Client: The target is a DUF1488 domain-containing protein from unclassified Tardiphaga, possibly just one domain of it: MWKWTIKFDKAFEIPTYRVKANGLIVGTIRKLGTEWSWEVAFPGQTMPDECRGTRPTRDECQEAIRETVQALTKGMSRDEAIGMIVSGIYLT

The starting nanobody, numbered sequentially along the chain, is: EVQLVESGGGLVQAGGSLRLSCAASGSISSIYAMGWYRQAPGKQRVVVASISDDGDIYYSNSVKGRFTISRDNAKNTVYLQMNSLKPEDTAVYYCWLVAAGNVYYWGQGTQVTVSS

Modelled complex:
């Protein structure tokens, strides 16, 4: 079971939020004018264009990130999914 | 930028304990998380444990109940207390750190060898 959390990132002038899955950072949400941008960003990995987009609300961006991560980890055990998410840390 | 200095590895008999340390230094404006992964010869790398800036902790199932991750915020140091060690815990253990902007750093590793 995945535990999803969101945390405001005060390091940026633009309203920015980190999205975490089981305590691991998997995505970012930023306010862009009247819309919000979302991005799935696994550490040290280049993500395809399907892993980013915009939505009218922050909550919709959270849902987009959750759906994208779930699609990328479909059919994996929890340990396999976490290993794939963090694989860029250890270059294998 | 950021440098990670690992220590505490070595040779220990099965059932024994070791404590790994990893100190972060340099220009560290915001640490999002720190953690450990390991790699045994001929095996793929696996995350062992992580601890985030808000206190969330992850353990792999293979180490739950035996390993404890903790950190000292004043020293930007993460620790891995490894108890009830088994030969299958033999690996090079690497510290890693996530900083603001999803920038990752990792150390050069410390060898842990658990003999029968």
């Amino acid at each position: 079971m995945w535990k999803w959390t969101i945390k405001f990132d005060k390091a940026f002038e633009i309203p920015t939020y980190r999205v975490k899955a089981n305590g691991l950072i998997v995505g970012t949400i930023r306010k862009l004018g009247t819309e919000w941008s979302w991005e799935v960003a696994f550490p040290g990995q280049t993500m395809p264009d399907e892993c980013r987009g915009t939505r009218p609300t922050r909550d919709e961006c959270q849902e987009a990130i959750r759906e994208t991560v779930q699609a990328l980890t479909k059919g994996m055990s929890r340990d396999e999914a976490i290993g794939m998410i963090v694989s860029g840390i250890y270059l294998t | 930028e950021v440098q990670l200095v690992e220590s505490g590895g070595g040779l220990v008999q099965a059932g024994g304990s070791l404590r790994l340390s990893c100190a972060a230094s340099g220009s560290i404006s915001s640490i999002y998380a720190m953690g450990w992964y390991r790699q045994a010869p001929g095996k793929q790398r696996v995350v062992v444990a992580s601890i985030s800036d808000d206190g969330d902790i992850y353990y792999s199932n293979s180490v739950k109940g035996r390993f404890t991750i903790s950190r000292d915020n004043a020293k930007n140091t993460v620790y891995l207390q490894m108890n009830s060690l088994k030969p299958e815990d033999t690996a090079v253990y690497y510290c890693w750190l996530v900083a603001a902007g999803n920038v990752y750093y990792w150390g050069q590793g410390t060898q842990v060898t658990v003999s029968s």

Consultant: All structures and outcomes here are computed predictions, untested by experiment.

Client: The first mutant has Y to N at position 58, N to I at position 102 and Y to L at position 104. Is that beneficial, detrimental or neutral?

Consultant: Beneficial, by prediction, so it becomes the working design. In CDR2, Y58 hydrogen-bonds to target D79 and rests on I82, whereas N58 bonds to the target's N22 backbone. In CDR3, N102 only grazes the target, but I102 settles against its nonpolar I25 and P43. L104 keeps target P43 and trades I89 for S87. A better hydrophobic fit may help, though no replacement can be credited separately.

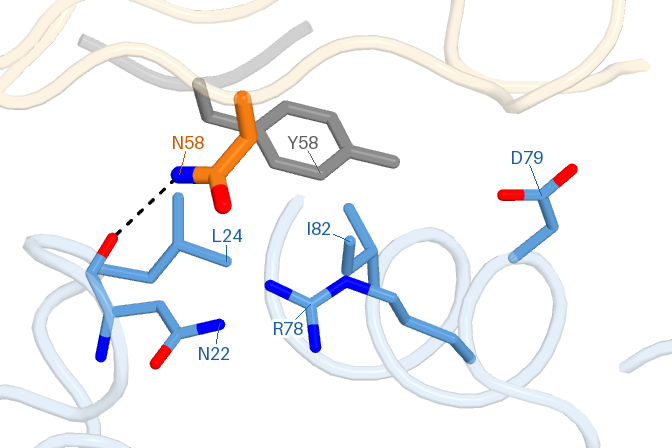
Y to N at position 58 near target N22, D79 and I82, with the old side chain gray, the new one orange and target residues blue. In every panel, a dashed line is a polar contact in that particular model; the description keeps to bonds found in a majority of the models.

Client: Do Y to F at position 32, V to L at position 98 and I to V at position 102 push affinity up or down?

Consultant: Down, in the prediction. Y32, in CDR1, hydrogen-bonds to target D9 and lies against R18 and I25, while binder V98 and I102 both touch target P43. The replacements remove a hydroxyl and reshape those nonpolar contacts, but the mutant cannot be placed reliably, so the cause is unclear.

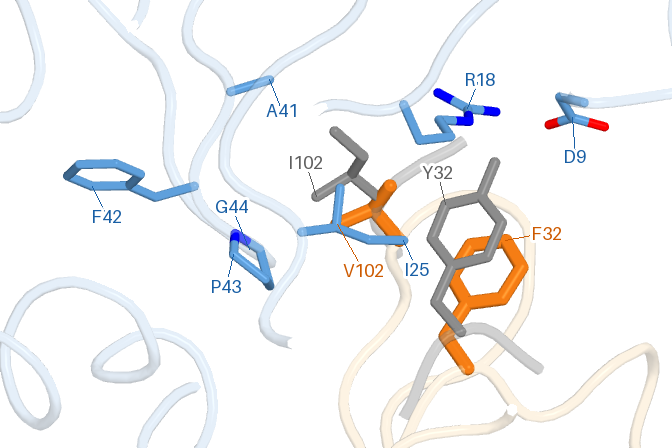
Y to F at position 32 and I to V at position 102, with target D9, R18, I25 and P43.

Client: How would Y to D at position 32, D to E at position 53 and G to S at position 101 change the interaction?

Consultant: It likely wouldn't change, so the working design stays. D32 gives up target D9 and R18 but bonds to the I25 backbone. In CDR2, E53 keeps the salt bridges to target K7 and K20 while losing R18. Position 101 remains peripheral. Gains and losses may cancel.

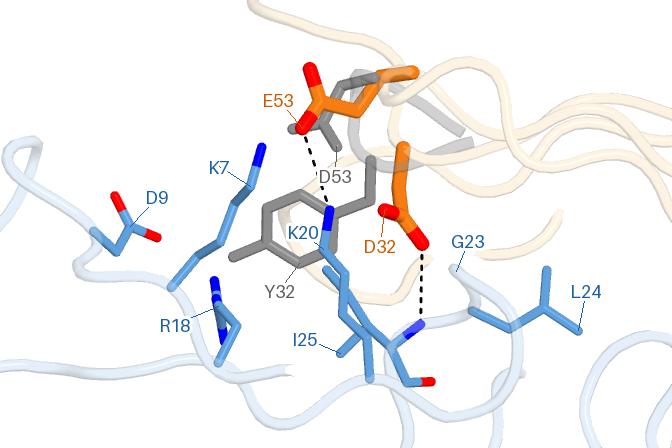
Y to D at position 32 and D to E at position 53, with target K7, R18, K20 and I25.

Client: Should S to E at position 52 go into affinity maturation?

Consultant: No; it is predicted to undermine binding. The small S52 sits against target G23. E52 reaches I25 and forms a salt bridge with K20, as binder D56 now does too. But binder D53 loses K20, and N58 loses its bond to the target backbone. The longer acid seems to disturb its neighbours.

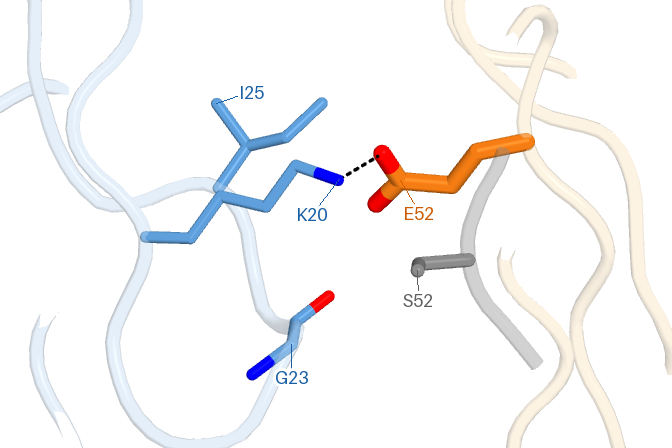
S to E at position 52, with target K20, G23 and I25.

Client: Is the mutant with D to L at position 54 worse at binding than the working design?

Consultant: Yes, far worse by prediction. D54, in CDR2, forms salt bridges with target K7 and K20. Leucine cannot pair with those positive charges, which may be why no dependable complex emerges.

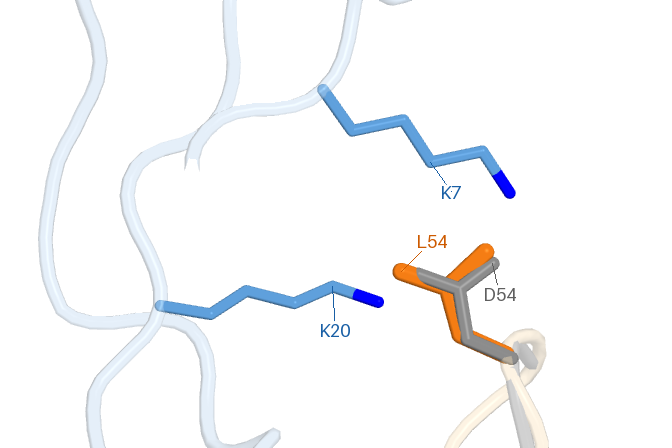
D to L at position 54, overlaid on the earlier design's pose, with target K7 and K20.

Client: Which label fits Y to R at position 32: beneficial, detrimental or neutral?

Consultant: Strongly detrimental, as modelled. Arginine might pair with target D9, but it would also bring positive charge near target R18, where the tyrosine ring lies. Repulsion is only a guess, since the binding mode is uncertain.

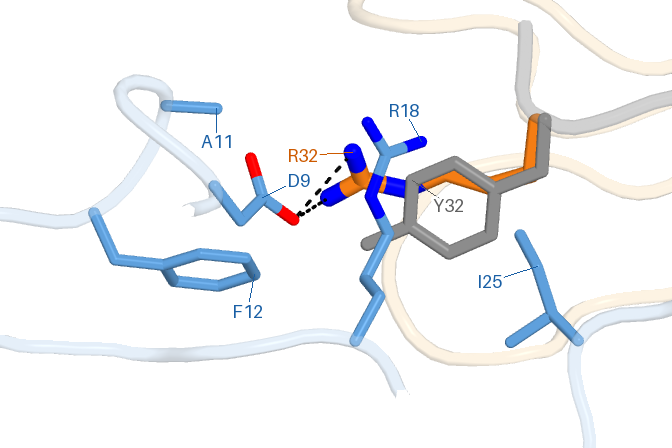
Y to R at position 32, with target D9, R18 and I25.

Client: Does L to N at position 104 move affinity up or down?

Consultant: Predicted affinity goes down. L104 touches target P43 and S87, while N104 keeps only P43. A polar amide probably covers this spot less well than leucine.

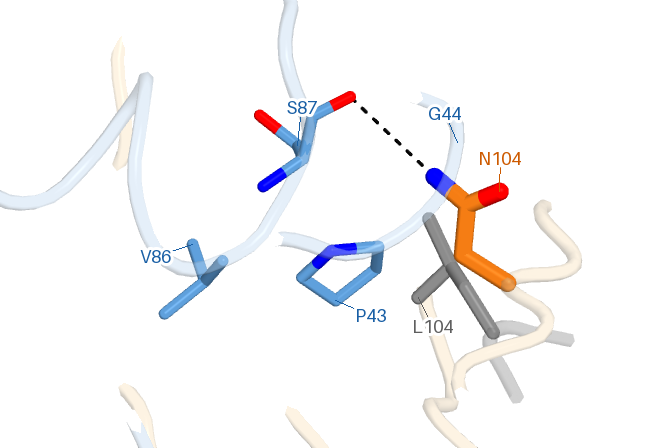
L to N at position 104, with target P43 and S87.

Client: What would Y to W at position 32 do to the interaction?

Consultant: It is expected to weaken it. W32 keeps target R18 and I25 and reaches F12 and T28, but the hydrogen bond to D9 goes. Binder I102 also loses target I25, so the larger ring may crowd a shared surface.

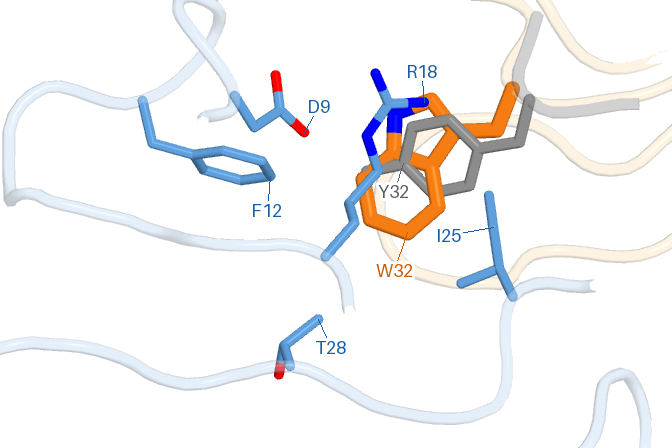
Y to W at position 32, with target D9, F12, R18, I25 and T28.

Client: Should we adopt D to F at position 53, V to R at position 98 and G to R at position 101?

Consultant: No; predicted binding falls sharply, with no trustworthy placement. The mutant removes an acid paired with target K7, R18 and K20, puts a charge where valine meets target P43, and adds another arginine facing a basic surface. Any of these could be responsible.

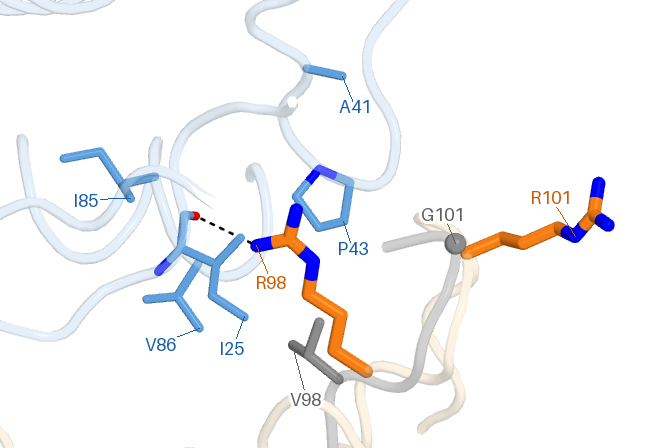
V to R at position 98 and G to R at position 101, with target I25, P43 and V86.

Client: Does Y to H at position 59 give a worse binder than the working design?

Consultant: No, the prediction is about equivalent, and Y59 stays. Either ring, at the edge of CDR2, only brushes target D79. Contacts shift elsewhere with little net effect.

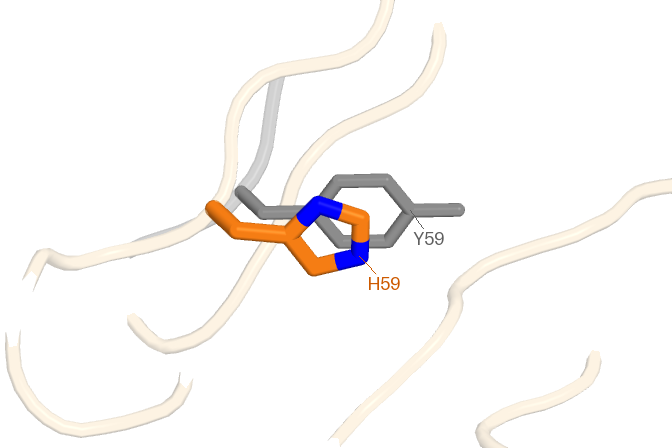
Y to H at position 59, with no target residue near enough to draw.

Client: How would you label Y to F at position 32, D to R at position 54 and I to L at position 102?

Consultant: Highly detrimental in the prediction, which finds no convincing arrangement. R54 reverses the charge facing target K7 and K20, making it a natural suspect. However, Y32's hydroxyl and I102's fit against target I25 and P43 change too.

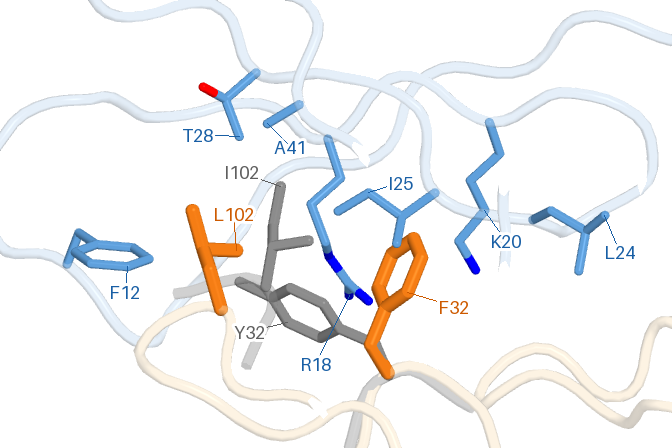
I to L at position 102 and Y to F at position 32, overlaid on the earlier design's pose, with target R18, I25 and A41.

Client: Does D to T at position 54 raise or lower affinity?

Consultant: It lowers computed affinity greatly, leaving the complex uncertain. Threonine is small and polar but cannot form salt bridges with target K7 and K20. Taken with leucine, this suggests the negative charge matters.

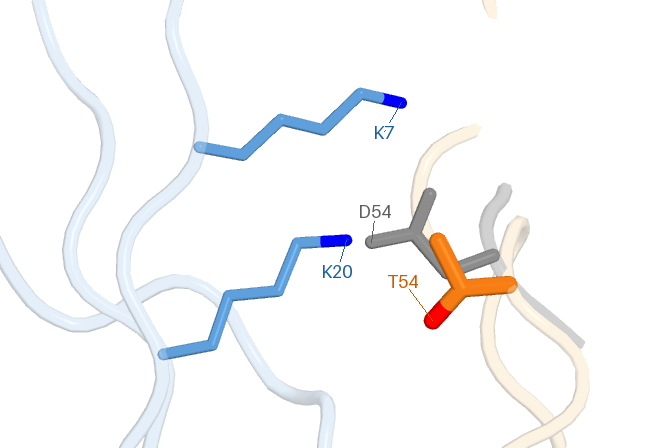
D to T at position 54, with target K7 and K20.

Client: How would N to S at position 58 affect the interaction?

Consultant: It would weaken it, according to the model. N58 bonds to the target's N22 backbone, whereas S58 merely skims L24 and I82. Serine is probably too short, and new links from binder S52 and D56 to target K20 don't appear to compensate.

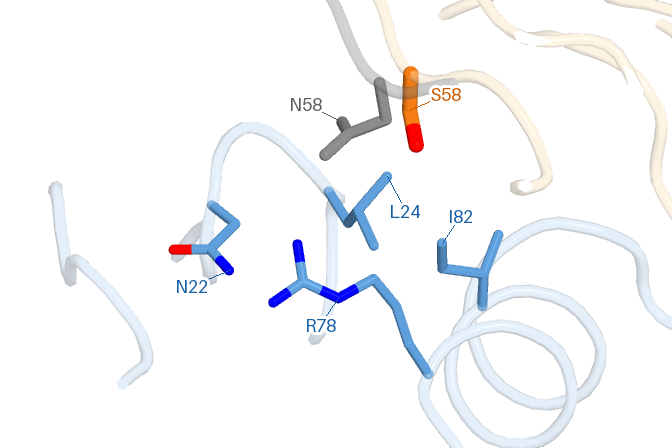
N to S at position 58, with target N22, L24 and I82.

Client: Do Y to H at position 32, S to E at position 52 and V to A at position 98 belong in affinity maturation?

Consultant: No; they are predicted to undermine binding severely, and no reliable structure results. E52 is already unfavourable alone. A98 offers less surface to target P43, and H32 may miss target D9, but their shares cannot be separated.

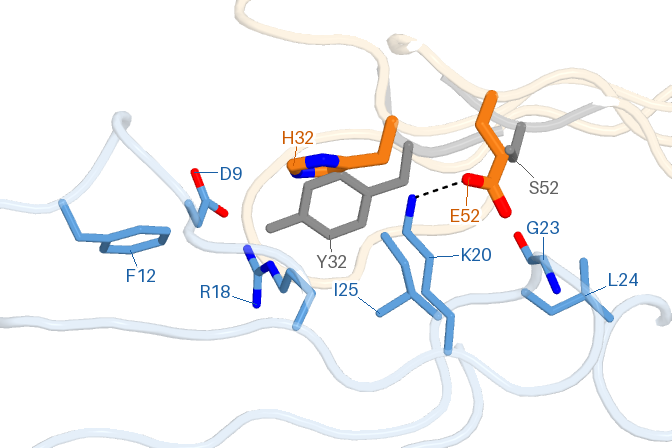
Y to H at position 32 and S to E at position 52, with target D9, R18, K20 and G23.

Client: Is the mutant with V to I at position 98 worse at binding than the working design?

Consultant: No, it is predicted to be better, and becomes the working design. I98 keeps valine's contact with target P43 and also reaches V86. The extra carbon plausibly fills a nonpolar gap. Binder N58 also gains a hydrogen bond to target N22.

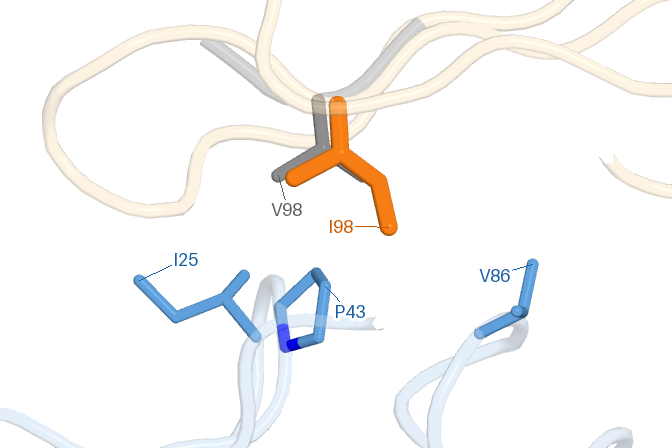
V to I at position 98, with target I25, P43 and V86.

Client: Are Y to T at position 32, D to W at position 54 and I to F at position 102 beneficial, detrimental or neutral?

Consultant: Very detrimental, by prediction, with no credible docking. Losing D54's salt bridges to target K7 and K20 fits the earlier pattern. The shorter T32 and the bulkier F102, both at positions touching target I25, could also contribute.

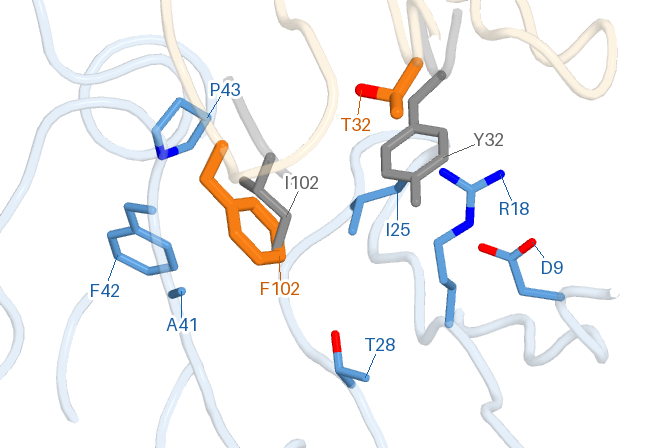
I to F at position 102 and Y to T at position 32, with target D9, R18, I25 and P43.

Client: Does A to V at position 33 push affinity up or down?

Consultant: Up, by a large predicted margin, and it is carried forward. In CDR1, A33 hardly reaches target L24, while V33 nestles against L24 and I25. The binder shifts: its I31 now meets target K7, D9 and R18, and Y32 loses its contacts. Filling a hydrophobic space seems to favour this new seating.

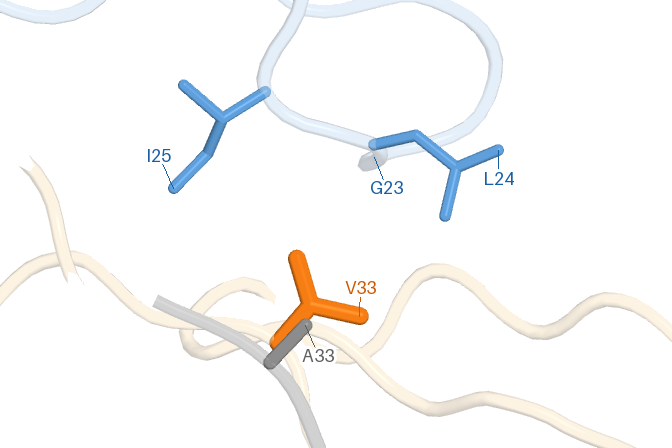
A to V at position 33, with target G23, L24 and I25.

Client: Which design is best overall?

Consultant: That last mutant, with V33, N58, I98, I102 and L104. It is predicted to bind far better than the start, with a confidently modelled interface: EVQLVESGGGLVQAGGSLRLSCAASGSISSIYVMGWYRQAPGKQRVVVASISDDGDINYSNSVKGRFTISRDNAKNTVYLQMNSLKPEDTAVYYCWLIAAGIVLYWGQGTQVTVSS

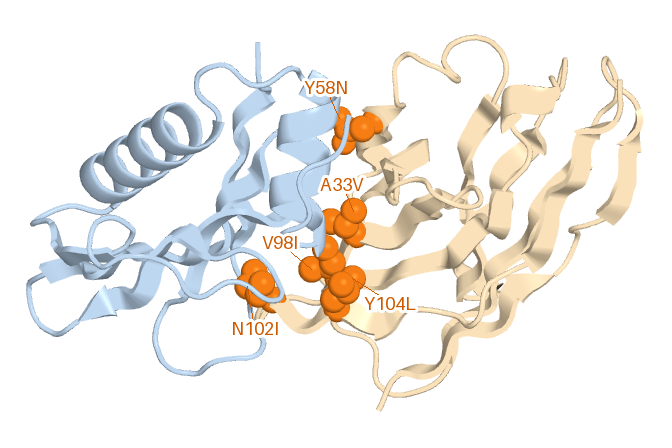
The whole final complex, with the target pale blue, the binder pale orange and side chains that differ from the start as orange spheres.

Client: What does this target want from a binder?

Consultant: The predictions favour acids facing its lysines and moderately sized, branched hydrophobic side chains on its nonpolar surface. Binder D53 and D54 pair with target K7 and K20, and D56 with K3. Binder I31 and V33 cover the area around target I25, while I98 and I102 meet P43, and V47, W96 and I98 meet V86. Position 58 suits asparagine, which hydrogen-bonds to target N22 and R78.

The predictions argue against removing the charge at binder position 54, putting glutamate in place of the small S52, or shortening N58. They also disfavour arginine or tryptophan at position 32 and asparagine at 104, although those results precede the final shift in seating.